# Fitting a minibinder to a helical repeat protein

The surface this binder covers is mostly helical: a greasy stretch rich in methionine and leucine, with charged and polar side chains alongside. It belongs to a tetratricopeptide repeat-containing protein from Propionispira, and a 64-residue minibinder lays two helices against it.

Target sequence: MFFWNNNKKKQEVPVIEKVEVADIEKLKEKIECLETDLTAALGKDRIACLNALGSAYMEIQDTEQAIHYYEISLEEDTVFGKACTDLMSLYNIKRREAAVAKDDEQLQLYLNKIDNLMQTTKTIMRKV

Starting binder: DDLEELERALTRLRRGVLDHLRRRDRRYFENGKPPTKAEIERTDREMRRFLEAAEILWRARRAR

Folding the sequences together gives this model.
Amino acid sequence: MFFWNNNKKKQEVPVIEKVEVADIEKLKEKIECLETDLTAALGKDRIACLNALGSAYMEIQDTEQAIHYYEISLEEDTVFGKACTDLMSLYNIKRREAAVAKDDEQLQLYLNKIDNLMQTTKTIMRKV
Amino acid sequence: DDLEELERALTRLRRGVLDHLRRRDRRYFENGKPPTKAEIERTDREMRRFLEAAEILWRARRAR
Repeated sequence: MFFWNNNKKKQEVPVIEKVEVADIEKLKEKIECLETDLTAALGKDRIACLNALGSAYMEIQDTEQAIHYYEISLEEDTVFGKACTDLMSLYNIKRREAAVAKDDEQLQLYLNKIDNLMQTTKTIMRKV
Repeated sequence: DDLEELERALTRLRRGVLDHLRRRDRRYFENGKPPTKAEIERTDREMRRFLEAAEILWRARRAR
């Protein structure tokens, strides 16, 4: 069945094997510090903290938390940058997972998120 | 001008990527036909091109 061969390829985790236990502990400590900093951060410092959290959660491959913080960042400061590019990658990961699981509701959710993000990118470019 | 051309390219790339993703995923759900290696590579290439074009446009607009 050619379907199962494709699923084997999609199930590969590309970078988790590159992250050592000591590096994971440092990343978790960084995340704790950033979450603490976020409680008091305002304006540009808040956006930077949200983006740093999104990036840090991406590094430990917590896709759901990375999406959470990047979406808050983009909602509060709608600009093109790392939040847009990383969200595109994260949404595509979730879309592929939903397709493999045959979860049509999640598949449509992340297809729509990709579409909305591309449209948001175009809208940002017209305003700047 | 060059910025308008790049914006039109972004629109074309967005539509192309979404059309490919929707057709590929729908075929998988309906017929059990997984994407070919070439289809996967094409979609990844087009998504990368969209992000590259967006970054170029962003940098050009910030410089004004």

Nothing here is tested at the bench; every structure and every change in binding is a computer prediction. A script chooses the mutations, and each variant is built on and compared with the current lead, the best design so far.

## 1. R61K

Q: Could R61K give the binder a tighter hold on the target?

A: Yes, a tighter hold is predicted, and this becomes the current lead. On binder helix 2, Arg61 hydrogen-bonds to the backbone of target Met125 and rests against Met125 and Val128. Lysine keeps the charge, the hydrogen bond and the Val128 contact. Nothing new forms, so the contacts leave the gain unexplained.

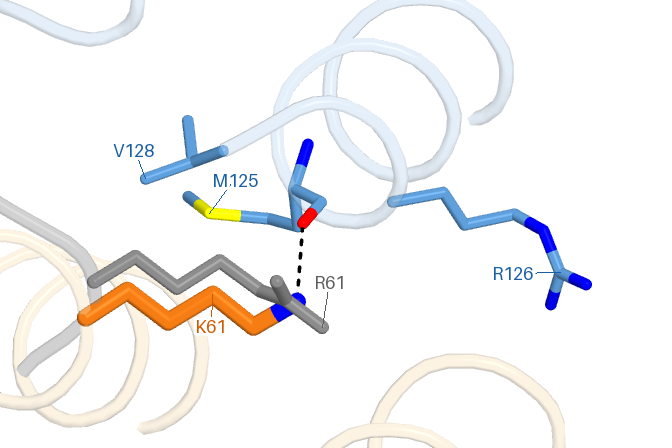
R61K beside target Met125 and Val128, with the old side chain gray, the new one orange and target residues blue. These views use one predicted model apiece and draw its polar contacts as dashes; the text counts only contacts that most of the models share.

## 2. M47Y

Q: Would M47Y be a gain or a loss for binding?

A: A large predicted loss. Met47, on binder helix 2, nestles among target Met88, Asn92 and Ile114. With tyrosine, the binder cannot be placed reliably, perhaps because a rigid ring does not fit where a flexible chain does.

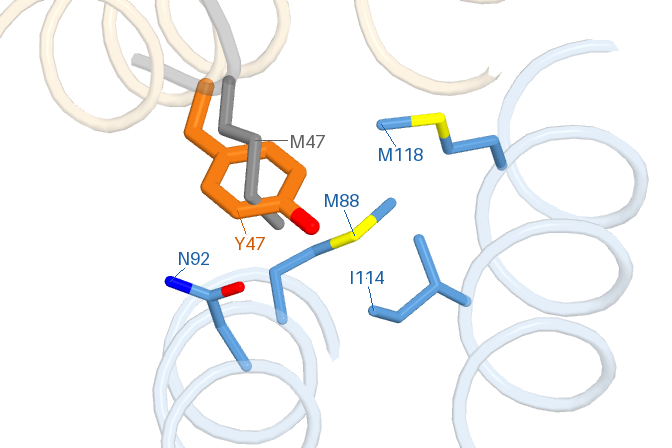
M47Y with target Met88, Asn92 and Ile114.

## 3. R14L

Q: Is the R14L variant a stronger binder than the current lead?

A: No, it is predicted to be far weaker. Arg14, on binder helix 1, forms a salt bridge with target Asp115 and touches Met118 and Gln119, though it lies near the target's positive Lys122. The leucine variant finds no convincing fit, suggesting that this partly polar site needs a polar partner.

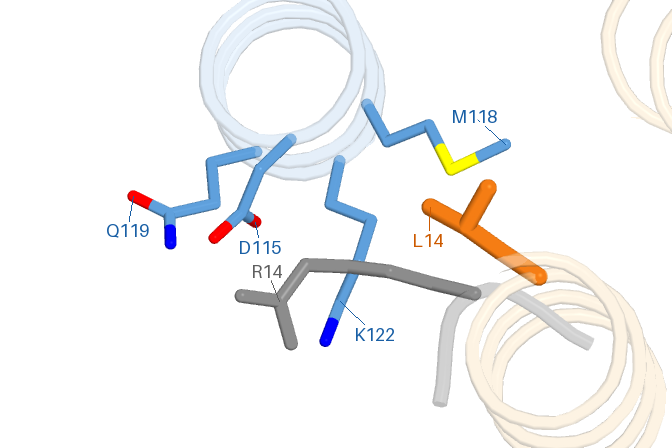
R14L overlaid on the earlier complex, near target Asp115, Met118, Gln119 and Lys122.

## 4. E7D, R14A, D44H and F50I

Q: Would I regret ordering E7D, R14A, D44H and F50I together?

A: Probably; predicted binding gets much worse. In the current lead, binder Glu7 grazes target Met125, Arg14 pairs with target Asp115, Asp44 hydrogen-bonds to target Asn92, and Phe50 sits against target Met88, Met118 and Thr121. The variant yields no trustworthy complex, and no single mutation can be blamed.

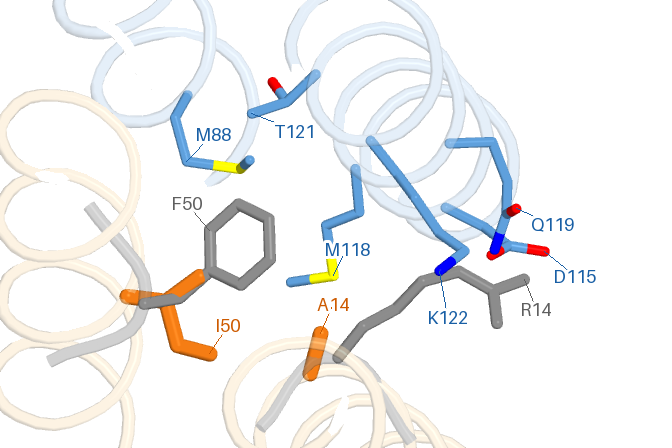
R14A and F50I with target Met88, Asp115, Met118 and Thr121.

## 5. F50Y

Q: Which word fits the F50Y variant's binding: stronger or weaker?

A: Weaker, by prediction. On binder helix 2, the tyrosine hydrogen-bonds to target Thr121 and the Met118 backbone, but gives up phenylalanine's contact with target Met88. A salt bridge from binder Arg22 to target Asp115 also goes. The new bonds may not repay the cost of burying a hydroxyl in greasy surroundings.

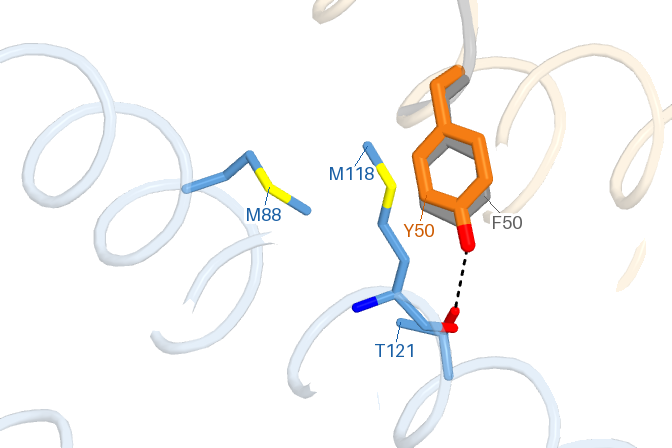
F50Y with target Met88, Met118 and Thr121.

## 6. L51M

Q: Could L51M tighten the binder's grip?

A: Yes, the modelled grip is tighter, and L51M is carried forward. Leu51, on binder helix 2, touches target Thr85 and Met88; methionine also reaches target Phe80, Cys84 and Leu117. Its longer, unbranched chain probably fills this hollow better. Elsewhere, binder Arg14 gains a hydrogen bond to target Gln119, while binder Arg22 loses its salt bridge and Phe50 leaves target Met88.

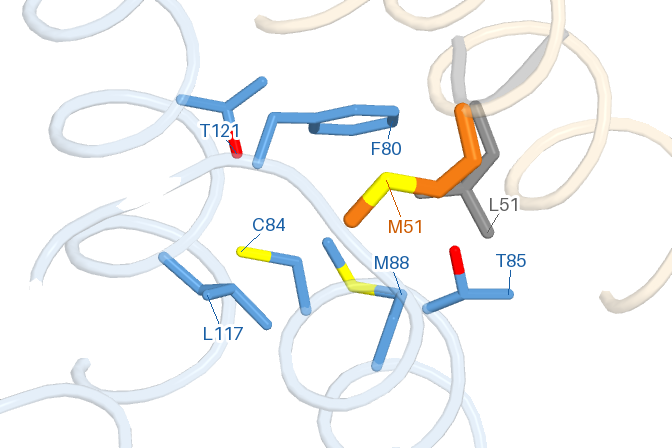
L51M among target Phe80, Cys84, Thr85, Met88 and Leu117.

## 7. F50L

Q: Does F50L count as a gain or a loss for binding?

A: A large computed loss. Binder Phe50 lies against target Met118 and Thr121, and with leucine no dependable complex emerges. Since tyrosine also falls short, the site appears to prefer a broad, wholly nonpolar ring.

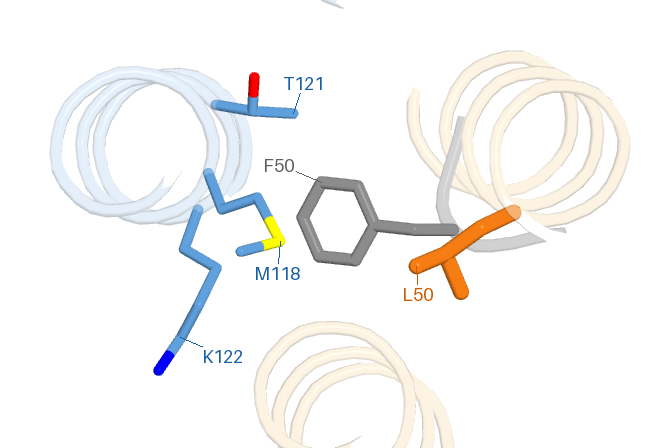
F50L overlaid on the earlier complex, near target Met118, Thr121 and Lys122.

## 8. K61D

Q: Does the K61D variant bind more strongly than the current lead?

A: No, it is expected to be far weaker. Binder Lys61 hydrogen-bonds to the backbone of target Met125 and touches Val128. Aspartate is short, negative and unable to donate a hydrogen bond, which may be why the variant has no clear placement.

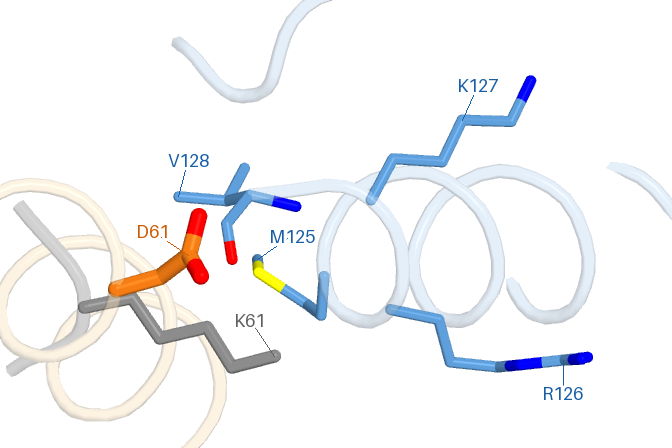
K61D overlaid on the earlier complex, near target Met125, Arg126, Lys127 and Val128.

## 9. E30H

Q: Is E30H something I'd regret ordering, binding-wise?

A: Probably; modelled binding gets worse. Neither glutamate nor histidine at this spot on binder helix 1 makes lasting contact with the target, so the interface offers no explanation.

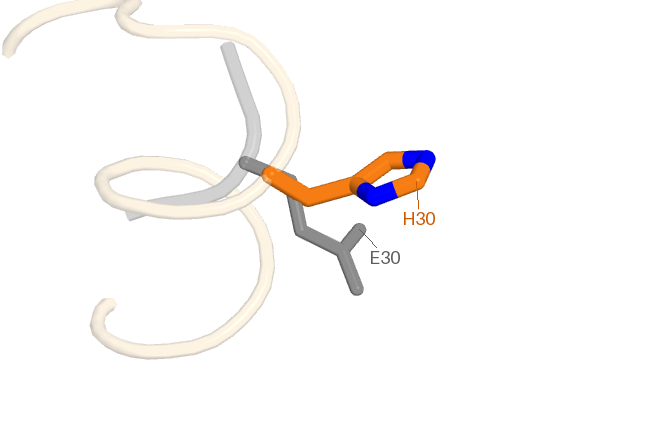
E30H with the old binder overlaid on the new complex and no target residue near enough to draw.

## 10. R14H

Q: Pick the word for the R14H variant's binding: stronger or weaker?

A: Stronger, by a wide predicted margin, and it becomes the current lead. Histidine trades arginine's salt bridge for hydrogen bonds to target Asp115 and Lys122, while lying against Met118 and Gln119. Compact and mostly neutral, it plausibly links the opposite charges without repelling the lysine. Binder Arg22 also regains its salt bridge to target Asp115, although binder Thr11 loses a hydrogen bond to target Lys122.

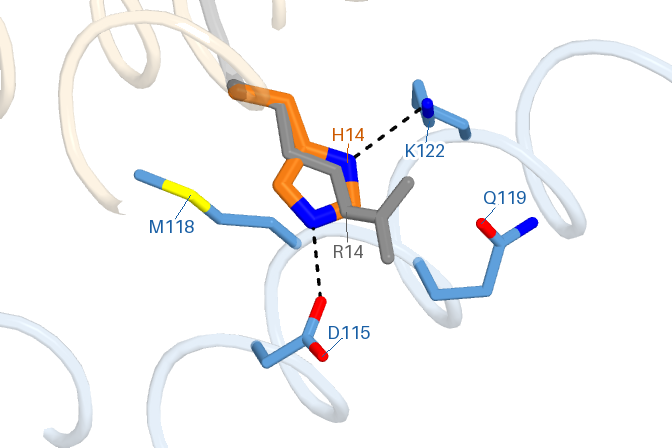
R14H with target Asp115, Met118, Gln119 and Lys122.

## 11. M47P

Q: Could M47P give the binder a firmer hold?

A: No, the predicted hold stays similar, so binder Met47 remains. Proline keeps target Met88 and Asn92 but misses Ile114, which binder Leu21 picks up. Although proline often disrupts helices, this position seems to accept a small residue more readily than a bulky one.

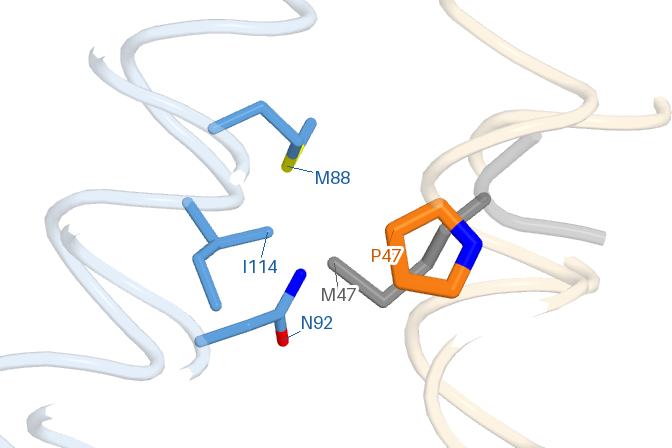
M47P with target Met88, Asn92 and Ile114.

## 12. D44S

Q: Would binding gain or lose from D44S?

A: It is predicted to lose. Asp44, on binder helix 2, hydrogen-bonds to target Asn92 and forms a salt bridge with target Arg96. Serine preserves only the hydrogen bond, so the missing charge is the likely cost.

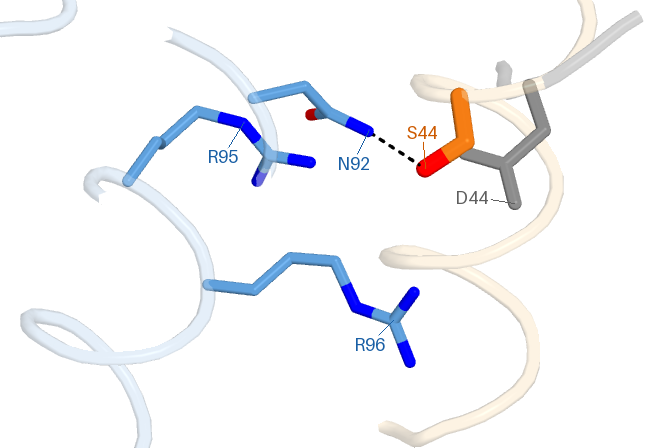
D44S with target Asn92, Arg95 and Arg96.

## 13. W58R

Q: Is the W58R variant a stronger binder than the current lead?

A: No, it is computed to be weaker. Trp58, on binder helix 2, covers target Phe80 and Met125. Arginine reaches both, but a charged group is probably a poorer partner for these oily residues. Binder Arg22 also loses its salt bridge.

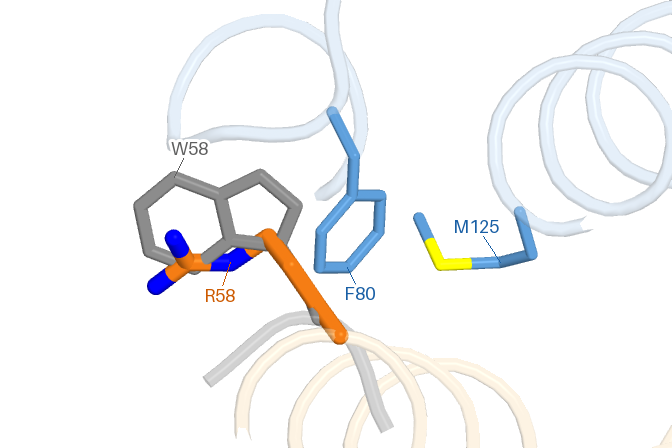
W58R with target Phe80 and Met125.

## 14. L18F

Q: Would I be sorry to have ordered L18F?

A: Probably; predicted binding drops sharply. Leu18, on binder helix 1, touches target Asp115, and phenylalanine adds target Leu111. However, binder Tyr28, Phe29 and Met51 part from target Lys102, Leu107 and Leu117, respectively. The stiff ring may nudge the wider interface out of alignment.

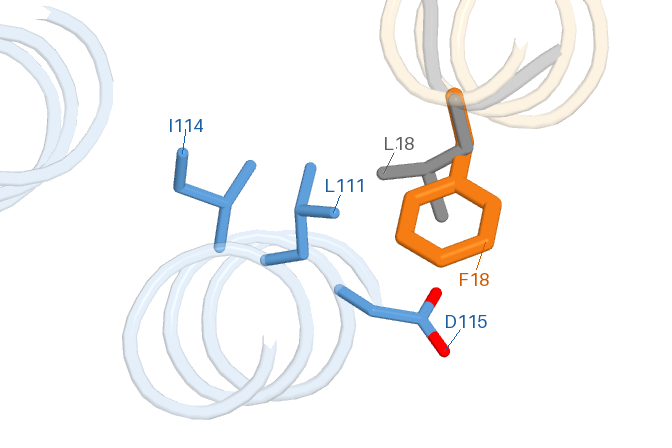
L18F with target Leu111, Ile114 and Asp115.

## 15. Y28Q

Q: Stronger or weaker: which describes the Y28Q variant's binding?

A: Neither; it is modelled as about equal, and the current lead stands. Tyr28, on binder helix 1, leans on target Ala99 and Lys102, which glutamine merely brushes. That packing apparently contributes little.

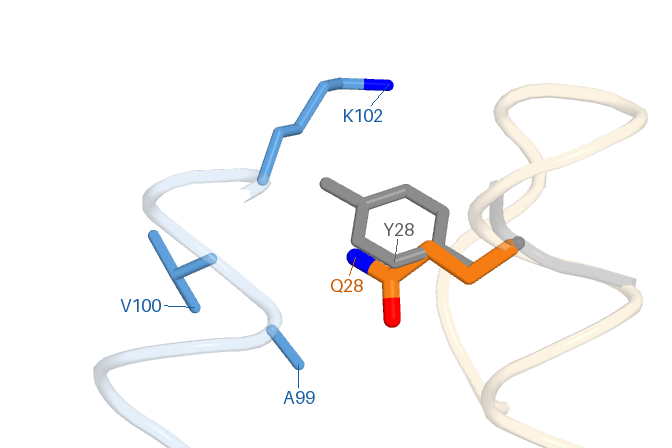
Y28Q with target Ala99, Val100 and Lys102.

## 16. H14Y

Q: Could H14Y tighten the hold on the target?

A: No, a much looser hold is predicted. Tyrosine keeps histidine's packing and its hydrogen bond to target Asp115, but loses the one to target Lys122, which bonds to binder Thr11 instead. The larger ring seems unable to serve both charged partners.

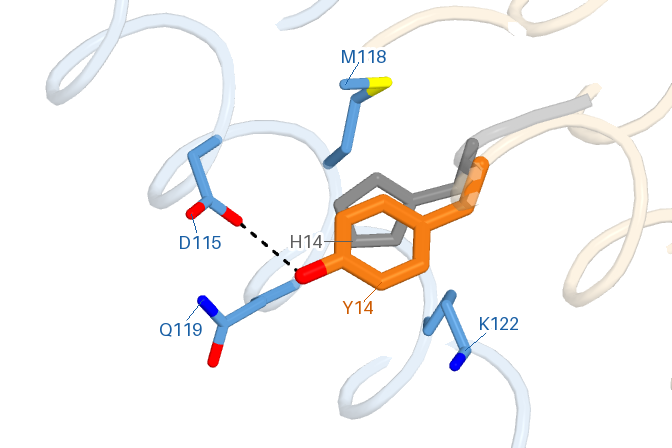
H14Y with target Asp115, Met118, Gln119 and Lys122.

## 17. L18M, R24I, Y28E and E41A

Q: Would L18M, R24I, Y28E and E41A together be a gain or a loss?

A: A predicted gain, and all four are kept. Binder Met18 extends beyond leucine's contact with target Asp115 to Leu111 and Ile114. Binder Ile24 removes a positive charge beside target Arg95, and Glu28 trades tyrosine's packing for a salt bridge with target Arg96. Binder position 41 has no steady contact before or after, while Asp44 loses its bonds to target Asn92 and Arg96. Packing and charge matching may both help, but no mutation can be credited alone.

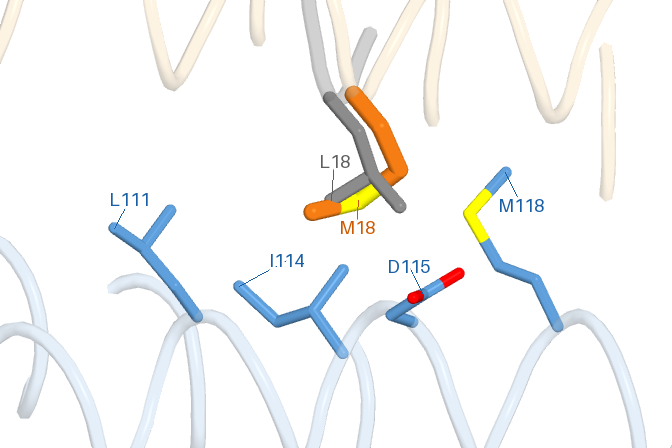
L18M with target Leu111, Ile114, Asp115 and Met118.

## 18. D25W

Q: Does D25W make a stronger binder than the current lead?

A: No, a weaker one is predicted. Asp25, on binder helix 1, forms a salt bridge with target Arg95 and touches Leu107. Tryptophan rests on target Leu107 and Leu111 but forfeits the bridge, and target Arg96 switches from binder Glu28 to Asp44. The greasy contact probably cannot replace the charge pair.

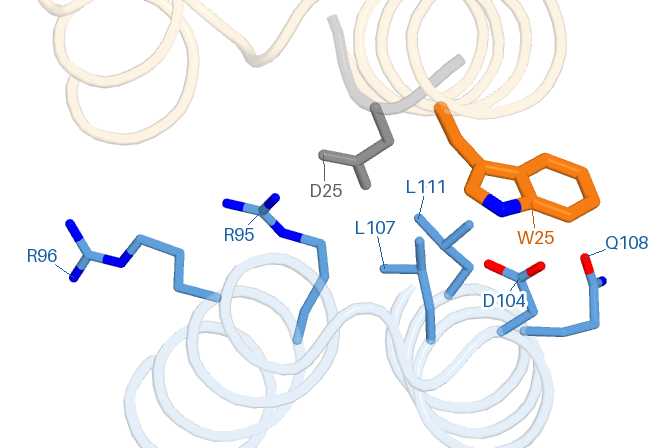
D25W with target Arg95, Arg96, Leu107 and Leu111.

## What this target wants from a binder

The best design is variant 17, predicted to bind far better than the start. It carries R14H, L18M, R24I, Y28E, E41A, L51M and R61K.

Final binder: DDLEELERALTRLHRGVMDHLRRIDRREFENGKPPTKAEIARTDREMRRFMEAAEILWRAKRAR

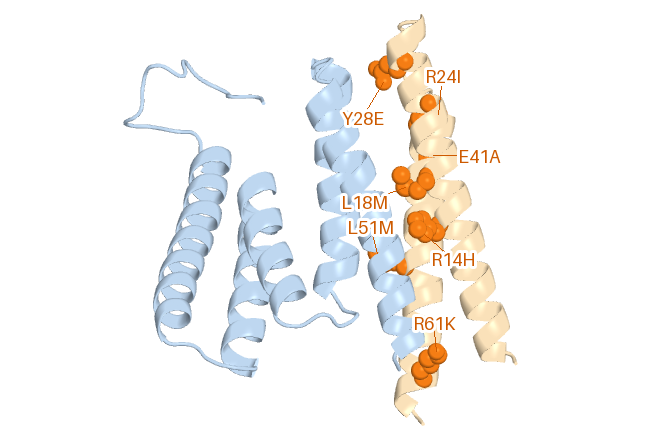
The final complex, with the target pale blue, the binder pale orange and side chains that differ from the start as orange spheres.

The predictions favor a nonpolar face on binder helix 2: phenylalanine at 50 against target Met118 and Thr121, methionine at 51 reaching target Cys84 and Leu117, and tryptophan at 58 over target Phe80 and Met125. Binder position 47 accepts methionine or proline, and position 61 does best with lysine bonding to the target backbone.

On binder helix 1, they favor a compact hydrogen-bonding residue, histidine, at 14 between target Asp115 and Lys122. Flexible methionine at binder position 18 also looks suitable, though it appears only in combination. The target's Arg95 and Arg96 call for acidic partners, supplied by binder Asp25 and either Glu28 or Asp44.

The predictions discourage bulky rings at binder positions 18 and 47, leucine or tyrosine at 14 and 50, arginine at 58, aspartate at 61, and removing an acid that pairs with a target arginine.